Edits to an antibody Fv against the Clp protease adaptor ClpS

The target is the ATP-dependent Clp protease adaptor ClpS from Planctomycetota: MTQPTATTNPLSIPRSSATTRPVSTPSTSVTKLPPWKVVLHNDAVNEMEHVVESLCRFARLSVPAATRCTMEAHKKGLSMVLATHREHAELVAEQLTSLSLCVTIEAC

The starting Fv, heavy and light variable domains: VH: EVKLQQSGAELARPGTSVKLSCKASGYDLEVSIMQWIKQRPGQGLEWIGAVLPLLDKTRFSQKFKGKATLTADKSSSTAYMQLSSLSSEDSAVYFCARMNDDEDIPYKFALDYWGQGTSVTVSA VL: DIVMTQSQKFMSTSIGDRVSITCKASQNARGYLAWYQQKPGQSPKLLIYSASNRYTGVPDRFIGSESGTDFTLTISNMQSEDLADYFCQQSRIFSSAFGAGTKLELK

A model of the two together, with the target as the first chain:
Amino acid sequence: MTQPTATTNPLSIPRSSATTRPVSTPSTSVTKLPPWKVVLHNDAVNEMEHVVESLCRFARLSVPAATRCTMEAHKKGLSMVLATHREHAELVAEQLTSLSLCVTIEAC
Amino acid sequence: EVKLQQSGAELARPGTSVKLSCKASGYDLEVSIMQWIKQRPGQGLEWIGAVLPLLDKTRFSQKFKGKATLTADKSSSTAYMQLSSLSSEDSAVYFCARMNDDEDIPYKFALDYWGQGTSVTVSA
Amino acid sequence: DIVMTQSQKFMSTSIGDRVSITCKASQNARGYLAWYQQKPGQSPKLLIYSASNRYTGVPDRFIGSESGTDFTLTISNMQSEDLADYFCQQSRIFSSAFGAGTKLELK
Repeated sequence: MTQPTATTNPLSIPRSSATTRPVSTPSTSVTKLPPWKVVLHNDAVNEMEHVVESLCRFARLSVPAATRCTMEAHKKGLSMVLATHREHAELVAEQLTSLSLCVTIEAC
Repeated sequence: EVKLQQSGAELARPGTSVKLSCKASGYDLEVSIMQWIKQRPGQGLEWIGAVLPLLDKTRFSQKFKGKATLTADKSSSTAYMQLSSLSSEDSAVYFCARMNDDEDIPYKFALDYWGQGTSVTVSA
Repeated sequence: DIVMTQSQKFMSTSIGDRVSITCKASQNARGYLAWYQQKPGQSPKLLIYSASNRYTGVPDRFIGSESGTDFTLTISNMQSEDLADYFCQQSRIFSSAFGAGTKLELK
């Protein structure tokens, strides 16, 4: 296995001094709706392994991320699961609620 | 690189205990699930149990409740399994294995990295 | 809990054959079904996760499929290095069950 070494650029001197437009495009985030977050709340009923598995399945978190989220909710009363578009946040919250988890959504 | 390095072979007498180790490197054991699996010579795989260290949570198959104890040490990144009250039925190879931790493909619950196995022989 | 049944303990095959190993779950195991290969003296190696997804580095000839509670590992062009034991597993984060295994042998 060979890694290409960093290529030294020859002195490249194209001047683009006549361009009045910025070389970067405007951010597309201007057209996006504000994200919504799904918030997991602590509860005394669910086993922590059920919470972890549910977050992995339906919020698509990795096991480490779901584990940290579960511990944070346990210690601090709540934890942010993910931030996404409203329709997706509503779907995830509905799915998690159907598994008896205590979740809410809110605008960021 | 993810690696699971298990302790060396054990020769034990009936009625005693042994403690097997599984040193994890290349990932964070504290927030990951480690499973333990038994295999007798010429036999299939038996699930013993699992540990998730950060949550201090363990779970065992019914057959191994009271036989096996699972722990982990964060500072050494090492998982442990203790087998108590050894009998000839406990003579086997024991594997530790990691539940998948891939952030690119979450929720795939499979054992992607396995230790090399530790042989336990309980003298006749 | 869930029981994974591999009804064929041994299967005789020839190099180049198409071989199918079956596994039946006692209840729904979709999304949690994995297949492992084990050669003598070695640790198991992950082949398939989530019933049909090949793990990294697994040759294309290994194909996982499902129909209801029936799961199949197919080897489309059997090679000599594929002679091994194969295990299915239903794996949840704190619950797991292995099938008893199927050994592929040369005819």

The site is mostly helical. The target's Met48, Val52, Val63, Pro64, Thr67 and Met71 offer nonpolar surface, alongside acidic Glu49 and Glu53 and basic Arg68. Numbering runs sequentially along each chain.

All structures and binding outcomes here come from computation, and none from experiment. Each candidate is compared with the parent sequence, meaning the best design so far.

Candidate 1. Light R92S is computed to be neutral. Arg92, in CDR-L3, forms a salt bridge with the target's Glu53 but also sits near its Arg57, while serine only grazes Glu53. Losing an attraction and a repulsion together may roughly cancel out.

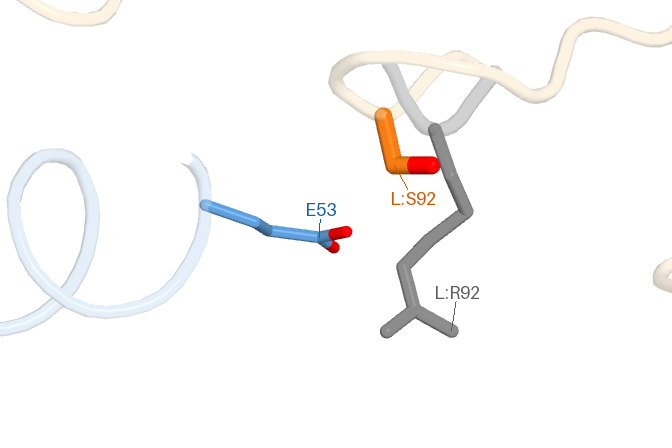
Light R92S beside target Glu53, with the old side chain gray, the new one orange and target residues blue. These views use one predicted model apiece and draw its polar contacts as dashes; a bond that most other predictions lack is treated as absent in the text.

Candidate 2. Heavy L55F with heavy F109Y also comes out about even. In CDR-H2, Leu55 lies against the target's Met48, Thr67 and Met71, and phenylalanine reaches Val52 and Thr70 as well. In CDR-H3, Phe109 rests on the target's Glu53, Cys56 and Arg57, which tyrosine only brushes. A gain could be offsetting a loss, but the pair cannot tell us.

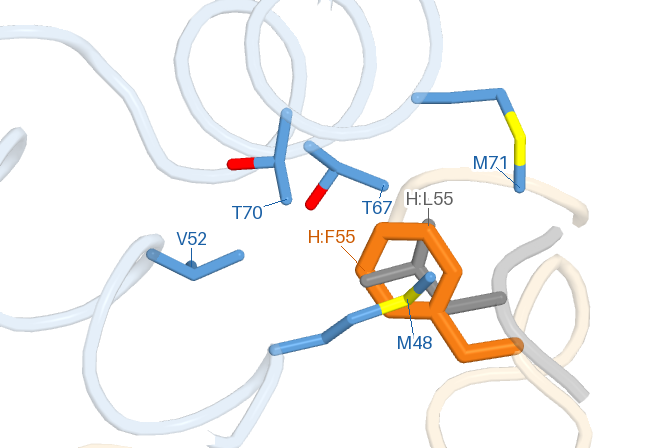
Heavy L55F with target Met48, Val52, Thr67, Thr70 and Met71.

Candidate 3. For light F94I, the computed change is negligible. Both side chains lie against the target's Glu49, so that contact does not seem to need an aromatic ring.

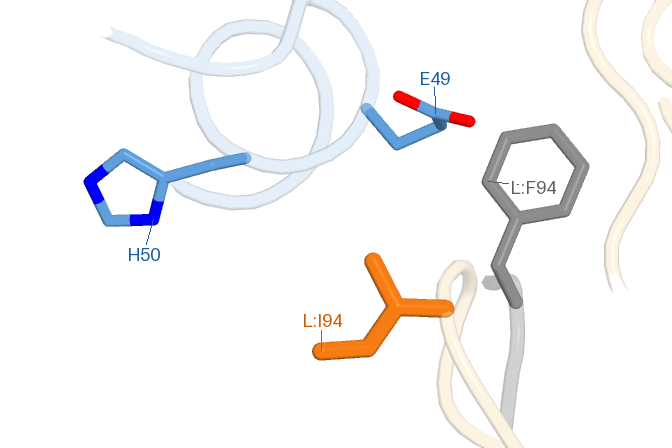
Light F94I near target Glu49 and His50, with the old binder overlaid on the new pose.

Candidate 4. Light I93Y is computed to be unfavorable. Tyrosine keeps isoleucine's contacts with the target's Val52 and Glu53 and adds Glu49, but light Tyr32 stops packing against target Arg57. The large ring may fit awkwardly against the helix, despite touching more of it.

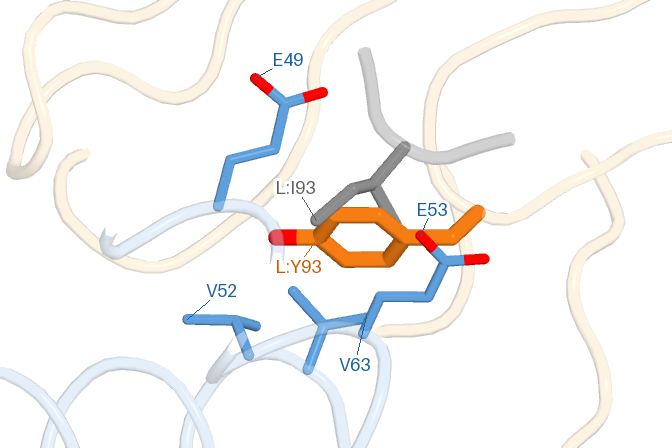
Light I93Y with target Glu49, Val52, Glu53 and Val63.

Candidate 5. Together, heavy D101I and light I93Y are computed to be strongly unfavorable. In the parent sequence, Asp101 of CDR-H3 sits against the target's Pro64. The variant has no reliable predicted pose, so its contacts cannot be read. The drop exceeds that of I93Y alone, which casts suspicion on D101I, although that edit is never tried separately.

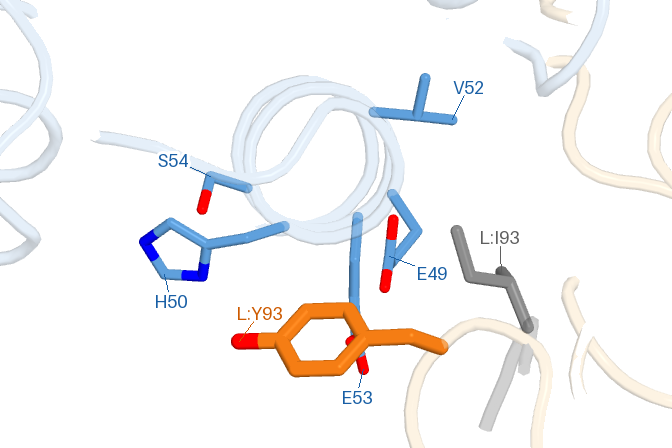
Light I93Y overlaid on the earlier design's pose, near target Glu49, His50, Val52, Glu53 and Ser54.

Candidate 6. Heavy I33L makes little computed difference. Ile33, in CDR-H1, packs against the target's Val63, which leucine hardly reaches, and the salt bridge from heavy Asp28 to target Arg68 disappears. The contacts do not explain why these losses cost so little.

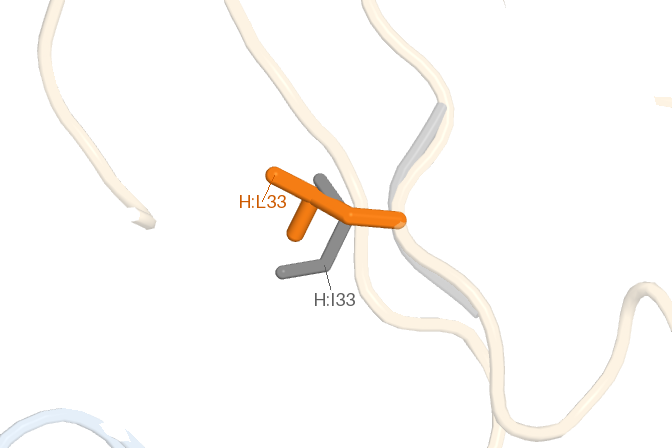
Heavy I33L, with the old binder overlaid on the new pose and no target residue close enough to draw.

Candidate 7. Heavy F109Q is likewise computed to be neutral. Glutamine gives up the ring's packing on the target's Glu53, Cys56 and Arg57, keeping just a light touch on Cys56. Light Ile93 now packs against that cysteine and may compensate, so the ring looks dispensable.

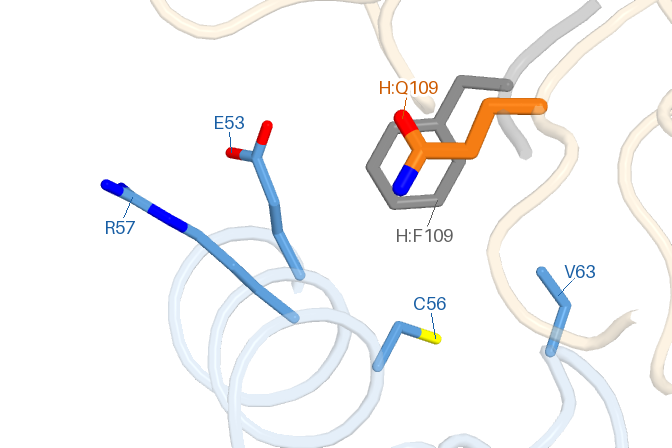
Heavy F109Q with target Glu53, Cys56, Arg57 and Val63.

Candidate 8. With heavy E103H, predicted binding stays about level. Glutamate and histidine both only skim the target's Ser62, and the charge at this CDR-H3 position seems to matter little.

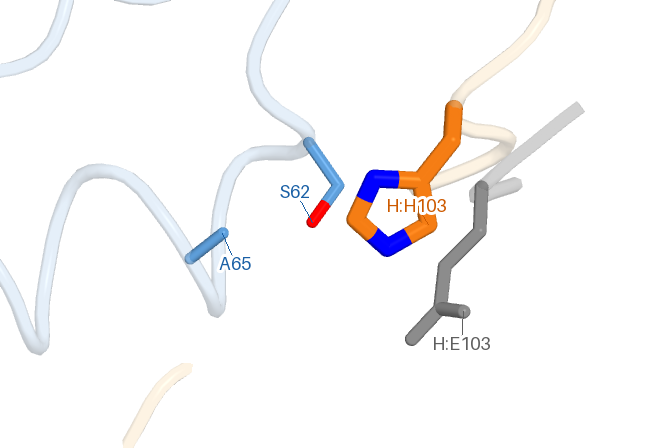
Heavy E103H near target Ser62 and Ala65.

Candidate 9. Heavy K57I is computed to be favorable. Lys57, in CDR-H2, forms salt bridges with the target's Glu47 and Glu49, whereas isoleucine packs against Met48 and Glu49. New packing also appears between heavy Leu55 and target Thr70, heavy Arg59 and target Glu49, and light Ile93 and target Val63. Exposed salt bridges often yield little because water competes for the charges, so covering nonpolar surface is plausibly the better trade. This becomes the parent sequence.

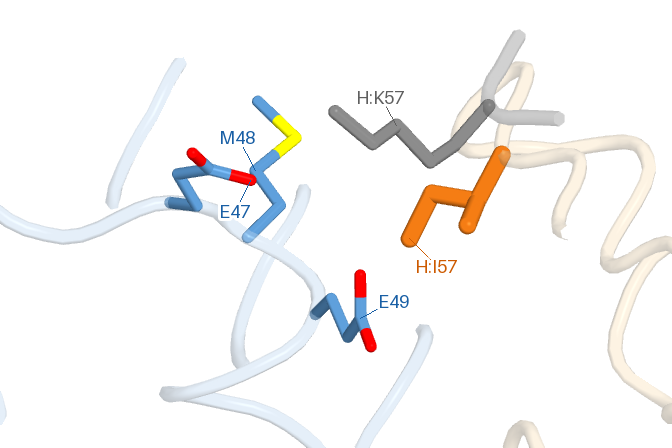
Heavy K57I with target Glu47, Met48 and Glu49.

Candidate 10. Heavy L55I is computed to be unfavorable by a wide margin. Leucine spans the target's Met48, Thr67, Thr70 and Met71, but isoleucine keeps only Thr67 and Met71. The pose shifts, and heavy Val31 and Leu54 both lose target Thr67, with new CDR-L3 contacts failing to make up for it. Isoleucine branches closer to the backbone, which probably suits this spot poorly.

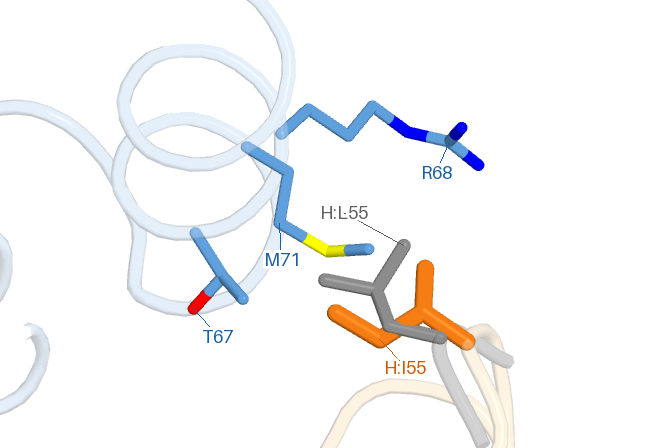
Heavy L55I near target Thr67, Arg68 and Met71, with the old binder overlaid on the new pose.

Candidate 11. The combination of heavy F109Y and light R92S is computed to be favorable. Phe109's packing on the target's Cys56 and Arg57 gives way to glancing tyrosine contacts with Cys56 and Val63. Ser92 has no steady contact, so both the Glu53 salt bridge and the like charge near Arg57 are gone. Meanwhile, heavy Glu103 settles against target Ser62, and light Phe94 against target Glu53. Each edit appeared earlier in a neutral candidate, before K57I, so neither can take the credit alone. Both join the parent sequence.

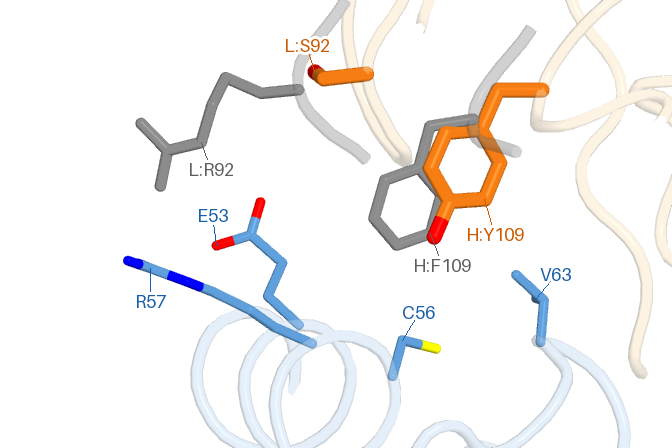
Heavy F109Y and light R92S with target Glu53, Cys56, Arg57 and Val63.

Candidate 12. Pairing heavy L55I with light I93N is computed to be very unfavorable. Ile55 holds the target's Met48 and Met71 but loses both threonines. Asn93 hydrogen bonds to target Glu53 while giving up isoleucine's contact with Cys56. L55I did badly alone and could account for the drop, leaving the asparagine's effect uncertain.

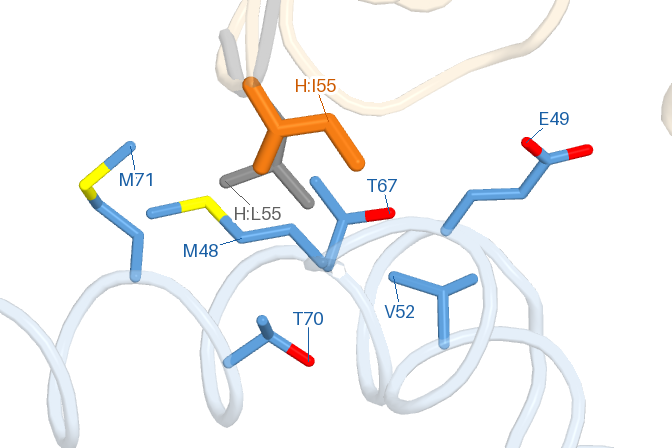
Heavy L55I with target Met48, Glu49, Val52, Thr67, Thr70 and Met71.

Candidate 13. Heavy I33L plus heavy L55P is computed to be highly unfavorable too. Leu33 again barely reaches the target's Val63. Pro55 touches the two methionines but misses Thr67 and Thr70, and heavy Leu54 also loses Thr67. Since I33L was tolerated earlier, the short, rigid proline is the likelier cause.

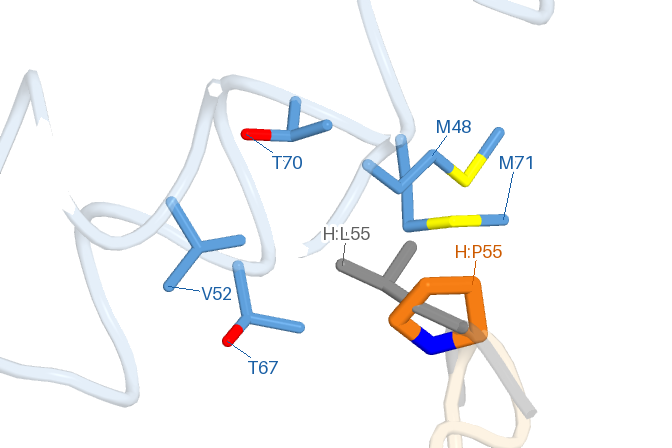
Heavy L55P with target Met48, Val52, Thr67, Thr70 and Met71.

Candidate 14. Light I93V leaves the computed result essentially unchanged. Valine keeps the packing on the target's Glu53 and Cys56, suggesting that a compact branched side chain is enough.

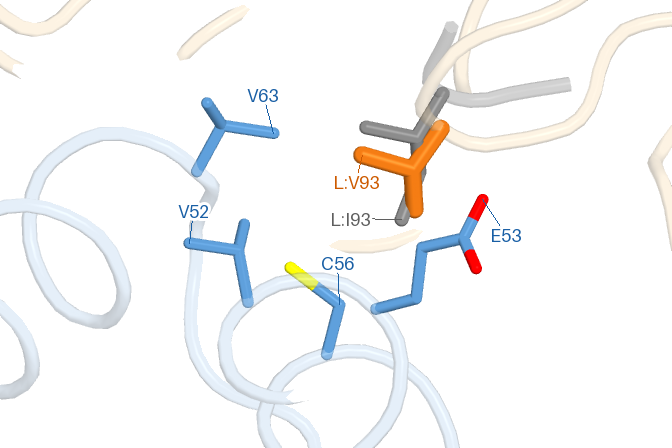
Light I93V with target Val52, Glu53, Cys56 and Val63.

Candidate 15. Heavy Y107T and light A29V are jointly computed to be neutral. Neither position, in CDR-H3 and CDR-L1 respectively, has a steady target contact before or after the edits, which fits the result.

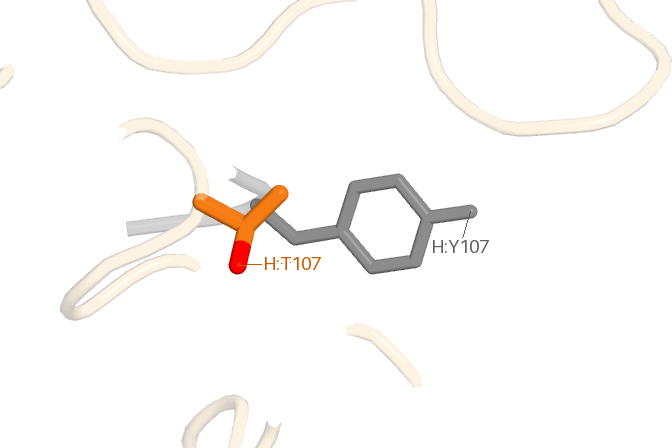
Heavy Y107T, with no target residue close enough to draw.

Candidate 16. Heavy S32F with heavy M99L is computed to be a wash. Phe32 packs against the target's Pro64, which serine only grazed, while Leu99 loses methionine's contact with Val63. Heavy Asp101 gains contacts with target Ser62 and Val63, including a hydrogen bond to the latter's backbone, as heavy Glu103 loses its packing on Ser62. These changes may balance.

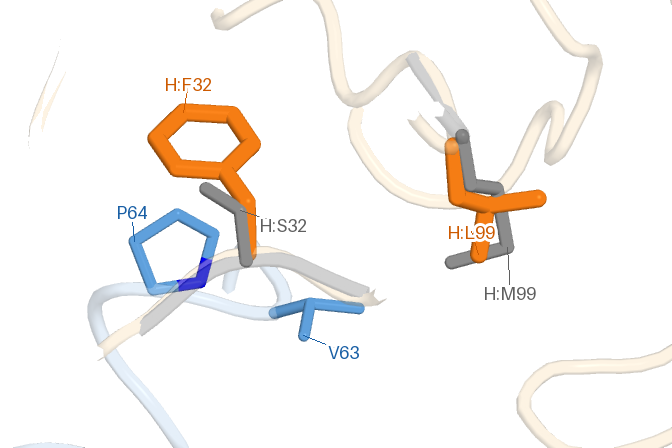
Heavy S32F and M99L with target Val63 and Pro64.

The best design is candidate 11, carrying heavy K57I, heavy F109Y and light R92S. It has a confident modelled interface and is predicted to bind far better than the start.

Its sequence: VH: EVKLQQSGAELARPGTSVKLSCKASGYDLEVSIMQWIKQRPGQGLEWIGAVLPLLDITRFSQKFKGKATLTADKSSSTAYMQLSSLSSEDSAVYFCARMNDDEDIPYKYALDYWGQGTSVTVSA VL: DIVMTQSQKFMSTSIGDRVSITCKASQNARGYLAWYQQKPGQSPKLLIYSASNRYTGVPDRFIGSESGTDFTLTISNMQSEDLADYFCQQSSIFSSAFGAGTKLELK

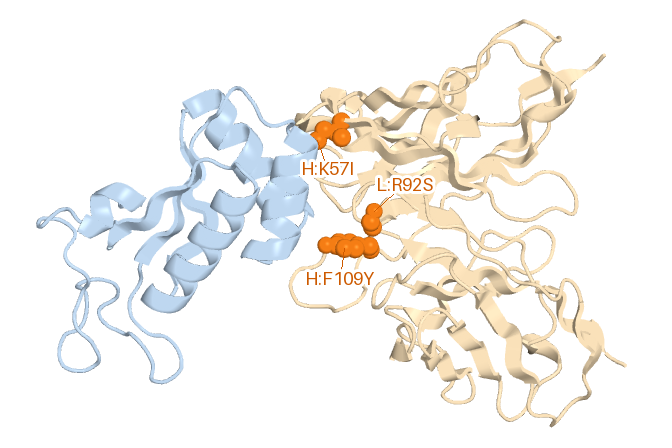
The final complex, with the target pale blue, the binder pale orange and side chains that differ from the start as orange spheres.

For this target, the predictions favor a nonpolar CDR-H2, with heavy Leu52, Leu54, Leu55 and Ile57 covering the helical patch around the target's Met48, Val52, Thr67 and Met71. Heavy 55 appears to need reach: leucine works, phenylalanine is tolerated in the one pairing tried, and every candidate with isoleucine or proline falls sharply. At heavy 57, isoleucine is preferred to lysine.

Around that patch, heavy Val31, Ile33, Met99 and Asp101 cover the target's Val63 and Pro64, and light Phe94 lies along Glu49, Val52 and Glu53. Heavy Asp28 and Arg59 keep salt bridges to target Arg68 and Glu49, though Arg59 is never edited and the Asp28 bridge can be lost at little predicted cost.

At light 93, the predictions favor compact isoleucine or valine and argue against tyrosine. Heavy Tyr109 and light Ser92 are favored as a pair alongside Ile57, and replacing heavy Asp101 with isoleucine calls for caution.